User: The target is the RCK C-terminal domain of the Trk system potassium uptake protein TrkA from Halomonas elongata. What chemical problem does its surface pose for this minibinder?

Target sequence: VNVHSLRRGAAEAIEAIAHGDTQSSKVVGRAIGDIDLPSGTTIGAVVRGKEVLIAHDDVVVESGDHVILFVIDKRRIRDVERLFQV

Starting binder: MTLEELVEMVEEEDKEEAKEMLKVVKKYGKKSKRLKQDFMFVVGALVVLQSEEEEEEEGPSSNKKLLKKIYKKIKKLFKKLAKKLMQ

Predicted complex (target, then binder):
Amino acid sequence: VNVHSLRRGAAEAIEAIAHGDTQSSKVVGRAIGDIDLPSGTTIGAVVRGKEVLIAHDDVVVESGDHVILFVIDKRRIRDVERLFQV
Amino acid sequence: MTLEELVEMVEEEDKEEAKEMLKVVKKYGKKSKRLKQDFMFVVGALVVLQSEEEEEEEGPSSNKKLLKKIYKKIKKLFKKLAKKLMQ
């Protein structure tokens, strides 16, 4: 559920799409501050339709959201993929 | 990779600012995990945005534009949070 990424060395900005619902997903229905992110990973924004919501701890992820993350260690990208899988 | 290593990847023109931000995170980061997270995104995005050669061939130009928009906004939020914590 990843899209193409921009990177320099091991660091990478990625976009992950939230799928499912509050029961099936680890991220849908959770506020950004409550998501258990892999080490070295941070969420910067949520793209919802045409809106870009800057990631405050209280922004709640909805199904269909495109979550923009920075990953300091590209080896953690697989962990991000698993986080966003249903 | 450490946060110090990430800052060293920033091009010289912005490296001093990134080092100053890291100092704030080292001093106040235990009080605010959001400060550290905002720092990581800002400096990480800056490094990616300053890279012109290797990574740009994979993404469309709209992804870089989006990343830059987000970078600017989070940098402002980092500065506001840092100012509040320093009071």

Expert: The binder has to cover largely hydrophobic strands while accommodating the charged loops beside them. Initially, binder F41 in helix 3 lies against target T42, G44, I68, L69 and F70, and binder I70 in helix 4 meets target G44, A45, V52 and I68. All structures and outcomes here are computed predictions, not measurements. Each round is compared with the reference, the best design so far.

User: Will T2I with G44F let the binder engage the target more strongly?

Expert: No, it is predicted to engage far less strongly. Binder T2, in a loop, only grazes target I72, and binder G44 in helix 3 grazes target F70. The variant cannot be placed reliably. A ring may not fit where glycine sits, but neither replacement is tested alone.

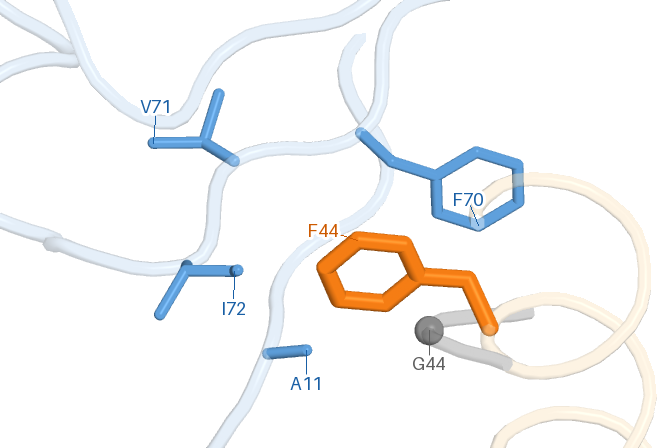
G44F is shown with the old residue in gray, the new in orange, and target A11, F70, V71 and I72 in blue. These views use one predicted model apiece and draw its polar contacts as dashes; a bond that most other predictions lack is treated as absent in the text.

User: Would M9P, Q37L and V48M make a stronger or a weaker candidate?

Expert: Weaker, by prediction. In helix 3, M48 adds target A13 and F70 to valine's contact with target L6, but L37 only rests against target T42, without the earlier backbone hydrogen bond. Proline, which can disrupt a helix, gives up the helix 1 contact with target R8. These losses may outweigh the added packing.

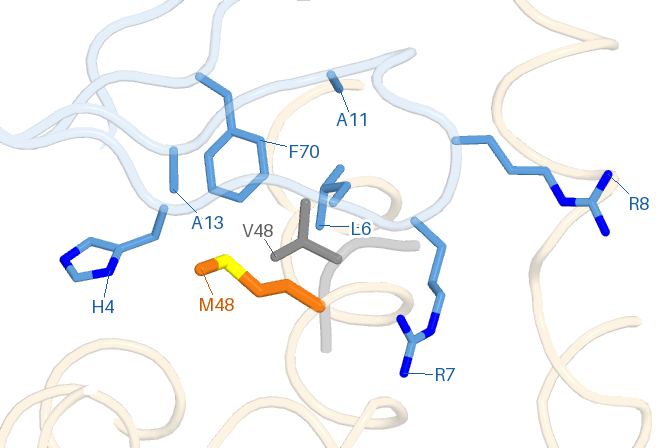
V48M is shown with target L6, A13 and F70.

User: Can you tell me whether L6F, E54R and E55D improve or worsen binding?

Expert: They greatly worsen predicted binding. Binder position 6 in helix 1 still meets target F70, loop position 54 still has no stable partner, and the shorter D55 loses target L6. The binder also shifts, separating its F41 from target L69. No single replacement can be blamed.

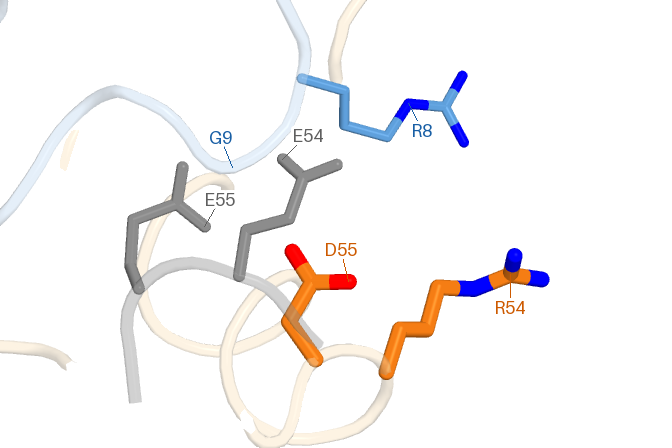
E55D and E54R are shown near target R8 and G9, with the old binder laid onto the new pose.

User: Judge the variant with L6Y, M40F and E54F: does binding drop?

Expert: Yes, modelled binding drops sharply. Binder Y6 trades target F70 for I72, F40 in helix 3 trades target G40 for T42 and I72, and F54 finds no lasting contact. Binder F41, V48 and L66 all lose packing, so the added bulk may disturb the wider fit.

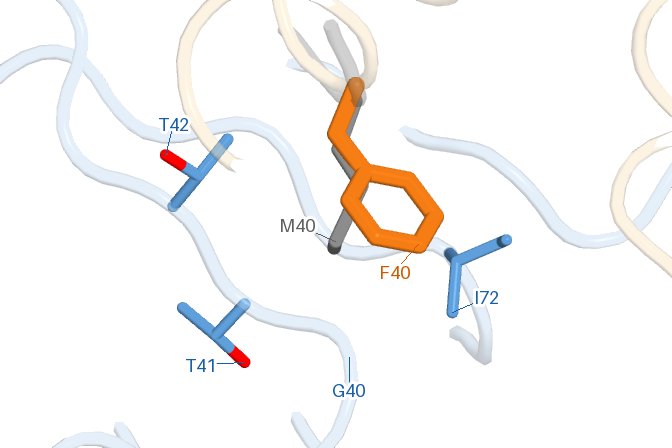
M40F is shown with target G40, T41, T42 and I72.

User: I'm worried E58K with I70F might wreck binding. Should I be?

Expert: Yes, binding is predicted to worsen greatly, and no dependable arrangement emerges. Binder E58, in a loop, only skims target H4, S5 and R7, whereas I70 sits against target G44, A45, V52 and I68. Phenylalanine may be too bulky there, though the charge reversal could also matter.

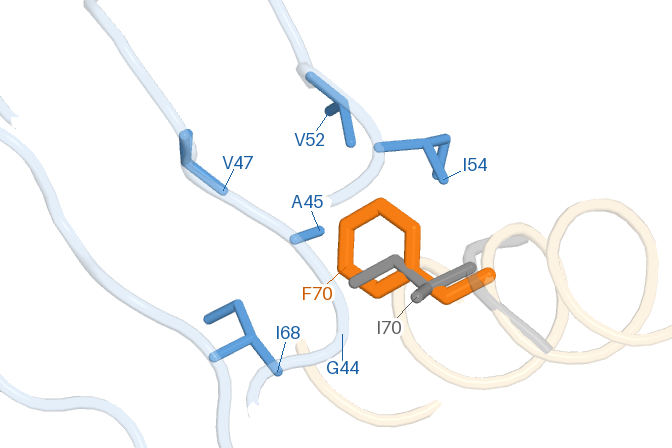
I70F is laid onto the earlier pose beside target G44, A45, V52 and I68.

User: Will E58G, S61F and I74K let the binder engage more strongly?

Expert: Yes, stronger engagement is predicted, and this variant replaces the starting design as the reference. Binder loop residues G58 and F61 have no steady partners. In helix 4, K74 keeps isoleucine's contact with target G44, adds target I54 and hydrogen-bonds to the backbone of target A55. Lysine plausibly suits this spot because its carbon chain packs while its amine reaches a carbonyl, though this round does not isolate it.

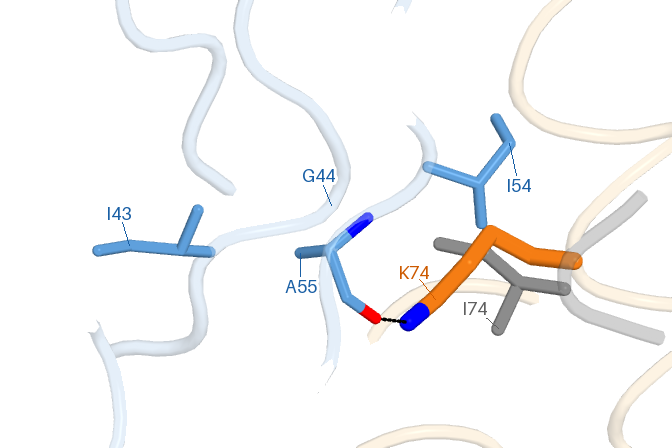
I74K is shown with target G44, I54 and A55.

User: Would R34V with F41H be a stronger or a weaker candidate?

Expert: Far weaker, the prediction suggests, with no trustworthy placement. Binder R34 in helix 3 only brushes target D57, but F41 covers target T42, G44, L69 and F70. The smaller, more polar histidine probably suits that patch poorly, although its effect is not isolated.

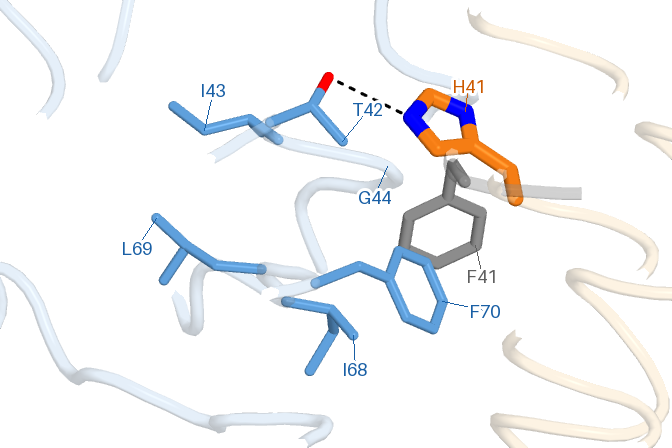
F41H is shown with target T42, G44, L69 and F70.

User: Does V47Y improve or worsen binding?

Expert: It improves predicted binding and joins the reference. Valine at this helix 3 position has no stable contact in the preceding reference, while tyrosine reaches target A11. Neighbouring binder V48 also gains target A13 and F70. The longer side chain seems to bridge a gap and help seat the helix.

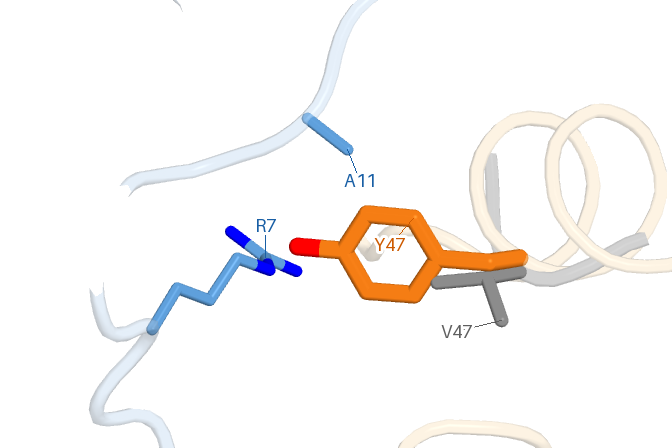
V47Y is shown with target R7 and A11.

User: Judge F41Y, Y47D and L66V together: does binding drop?

Expert: Yes, computed binding drops steeply. Binder Y41 keeps target T42, G44 and F70 but loses I43, I68 and L69. Binder D47 merely skims target A11 and its neighbours. In helix 4, leucine's packing against target V47, V52 and I68 dwindles to a glancing touch on V52. Each replacement thins the packing, so all may contribute.

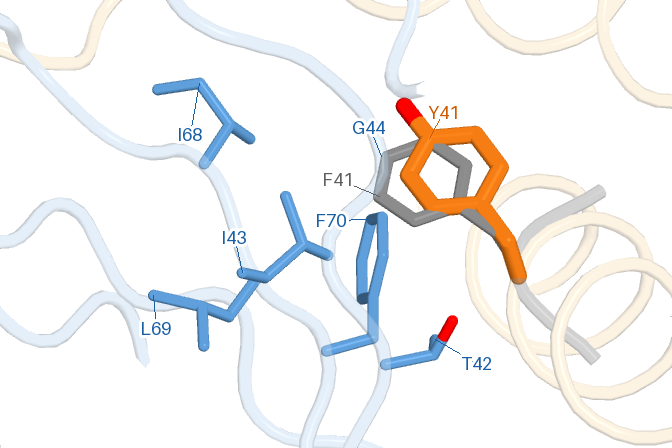
F41Y is shown with target T42, I43, G44, I68, L69 and F70.

User: Should I worry that M40V with I70Y might wreck binding?

Expert: Yes, binding is expected to be much worse. In the reference, binder M40 lies across target G40, T42 and F70, and I70 meets target G44, A45 and I68. The variant has no reliable pose, so lost reach at 40 and crowding at 70 are only possibilities.

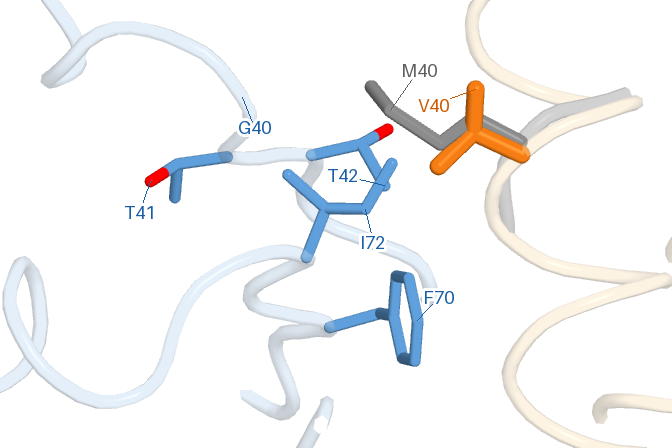
M40V is laid onto the earlier pose near target G40, T42 and F70.

User: Will F41S alone let the binder engage more strongly?

Expert: No, far less strongly in the prediction. Phenylalanine spans target T42, I43, G44, I68, L69 and F70, whereas serine retains only F70, and the binder shifts. This lone replacement suggests that the large nonpolar ring anchors helix 3 across the strands.

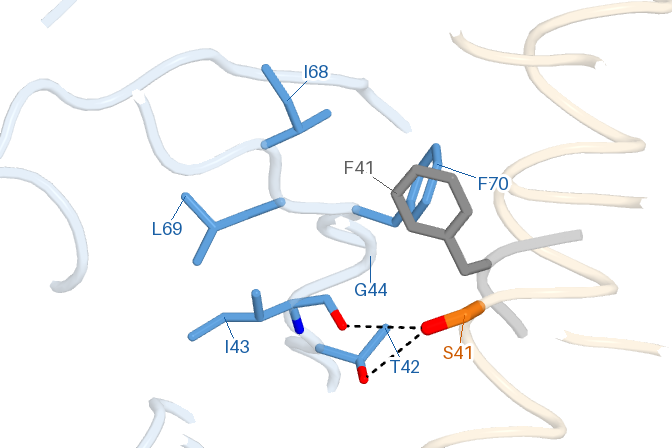
F41S is shown with target T42, I43, G44, I68, L69 and F70.

User: Would the reversal K74I be a stronger or a weaker candidate?

Expert: Weaker, as modelled. Isoleucine keeps target G44 but loses target I54 and the hydrogen bond to A55, while binder F41 and V48 shed some packing. This supports a contribution from lysine itself to the earlier gain, and K74 stays.

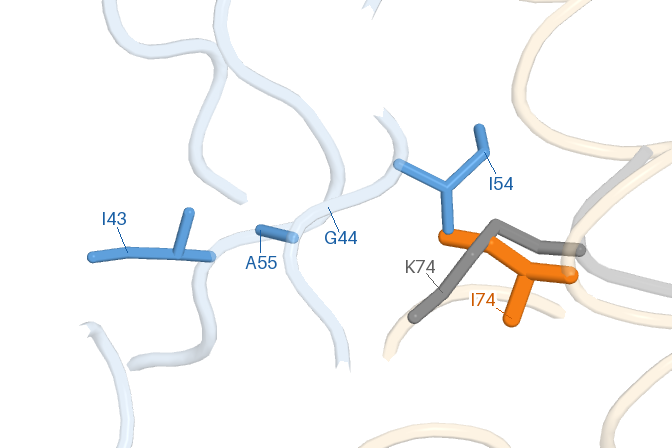
K74I is shown with target G44, I54 and A55.

User: Can you tell me whether M40S, P60A and I70F improve or worsen binding?

Expert: They worsen predicted binding severely, leaving the binder's position uncertain. Its loop residue P60 has no steady contact to lose, but binder M40 and I70 both lie against the target's strands. A ring at 70 again accompanies a large loss, again alongside other replacements.

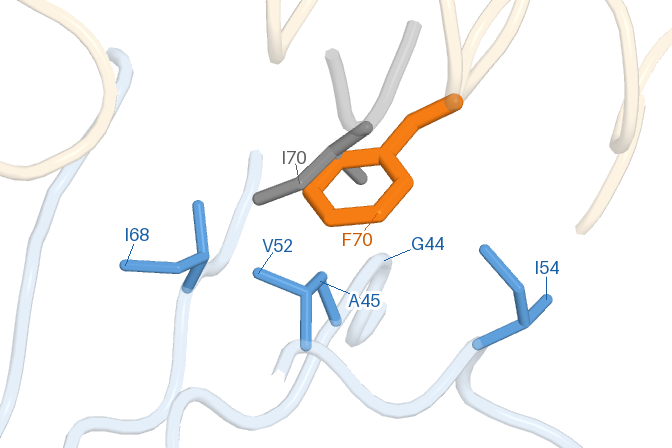
I70F is shown with target G44, A45 and I68.

User: Judge F61L with I70L: does binding drop?

Expert: Yes, it is predicted to drop a long way. Binder F61, which by now touches target E15, gives way to a leucine against target A13, I14 and I68. Binder L70 keeps target A45 but loses G44 and I68. Leucine matches isoleucine in size, so branching may matter at 70, though the loop change could share the blame.

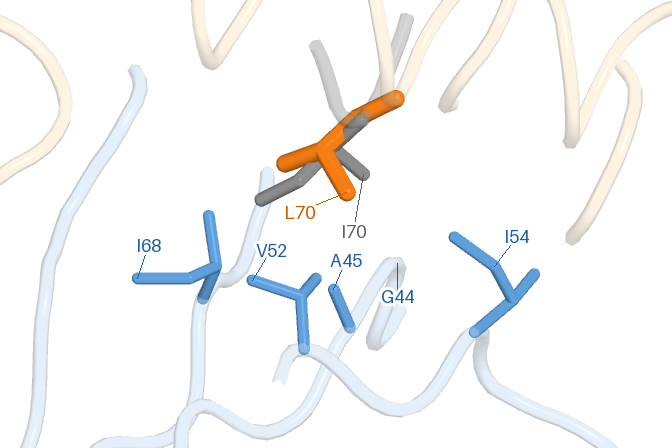
I70L is shown with target G44, A45 and I68.

User: I'm worried about E13D with M40I. Should I be?

Expert: Yes, binding is predicted to worsen. Binder position 13 in helix 2 makes no lasting contact either way. Binder I40 holds target T42 and F70 but loses G40, and F41 loses target I68. Methionine's flexible, unbranched chain may follow this surface better.

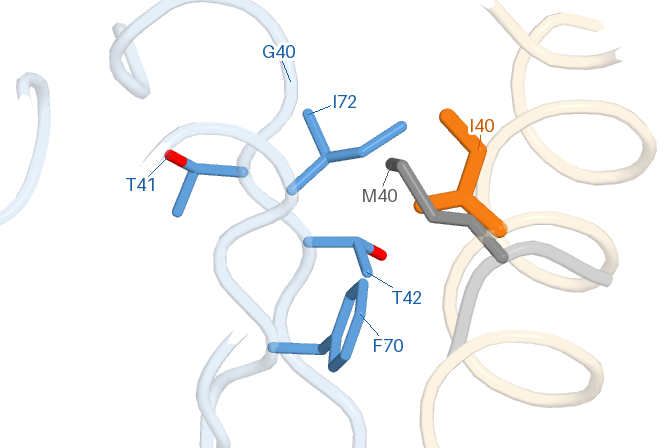
M40I is shown with target G40, T42 and F70.

User: Will F41V with I70G let the binder engage more strongly?

Expert: No, predicted engagement is far weaker, and where the variant sits is unclear. In the reference, binder F41 and I70 both cover target G44 and I68, along with neighbouring strand residues. Valine is much shorter than phenylalanine and glycine has no side chain, so together they probably leave the middle of the interface underfilled.

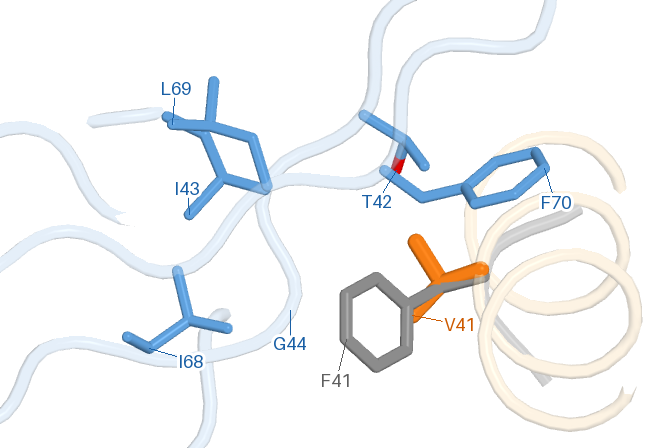
F41V is laid onto the earlier pose beside target T42, G44, I68 and F70.

User: Would E55D with S62L be a stronger or a weaker candidate?

Expert: Stronger, by prediction, and both enter the reference. Neither loop position has a steady partner beforehand, and D55 still lacks one. Binder L62, however, nestles against target L6, A13, I14, E15 and I68, with a backbone hydrogen bond to E15. Filling this largely nonpolar patch is the likelier explanation, though leucine is not tested alone.

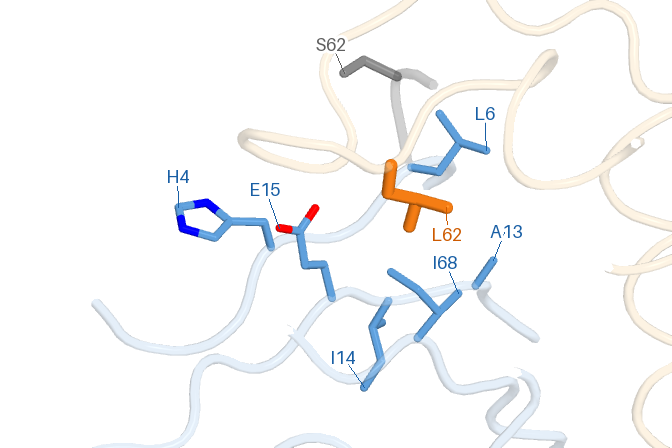
S62L is shown with target L6, A13, I14, E15 and I68, with the old binder laid onto the new pose.

User: Can you tell me whether V48H with L77D improves or worsens binding?

Expert: It improves predicted binding, and both replacements are kept. Binder H48 retains valine's contacts with target L6 and F70 and trades target A13 for R7, which it hydrogen-bonds through both backbone and side chain. In helix 4, L77 rests against target H56, whereas D77 only brushes target I54 and H56. Histidine may suit the border between nonpolar strands and a polar loop, but the two effects are not separated.

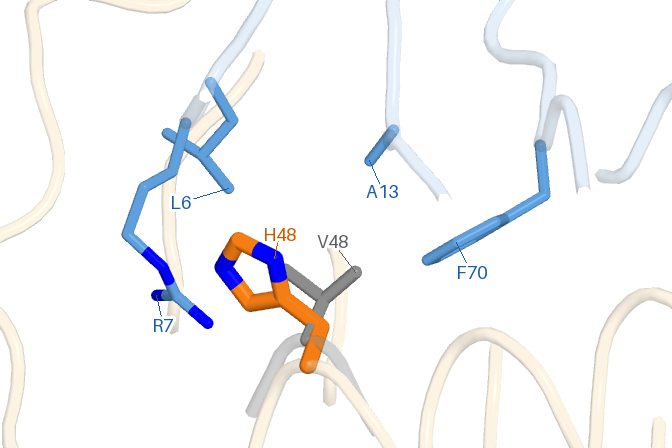
V48H is shown with target L6, R7, A13 and F70.

User: Which design is best overall?

Expert: That latest reference, which carries V47Y, V48H, E55D, E58G, S61F, S62L, I74K and L77D. It is predicted to bind far better than the starting design, and its interface is modelled with confidence.

Final binder: MTLEELVEMVEEEDKEEAKEMLKVVKKYGKKSKRLKQDFMFVVGALYHLQSEEEDEEGGPFLNKKLLKKIYKKKKKDFKKLAKKLMQ

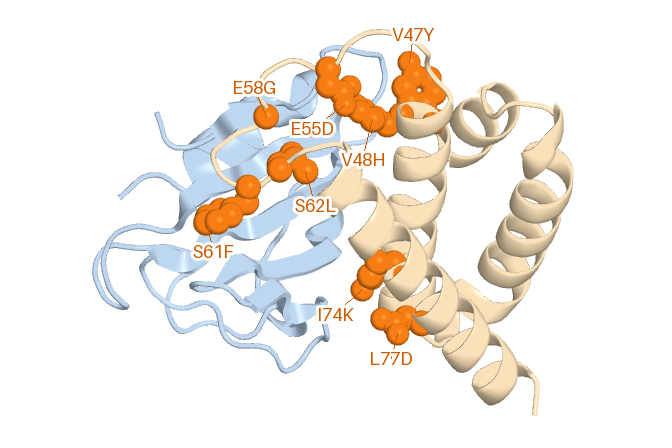
The final complex is shown with the target in pale blue, the binder in pale orange, and the side chains that differ from the start as orange spheres.

User: What does this target want from a binder?

Expert: The predictions favor a closely fitted nonpolar centre: binder F41 over target T42, G44, L69 and F70, binder I70 against target G44, A45 and I68, and a flexible methionine at binder 40 beside target G40 and T42. Leucine at binder 62 extends that cover to target L6, A13 and I14.

Around the edge, they favor side chains that both pack and hydrogen-bond: binder Y47 at target A10 and A11, binder H48 at target R7, and binder K74 reaching the backbone of target A55. Single replacements support F41, Y47 and K74, while the other preferences are inferred from combined changes.

The predictions argue against smaller or more polar residues at binder 41, against rings, leucine or glycine at 70, and against shortening, branching or enlarging the side chain at 40. More tentatively, they also disfavor bulk in place of binder G44 or L6.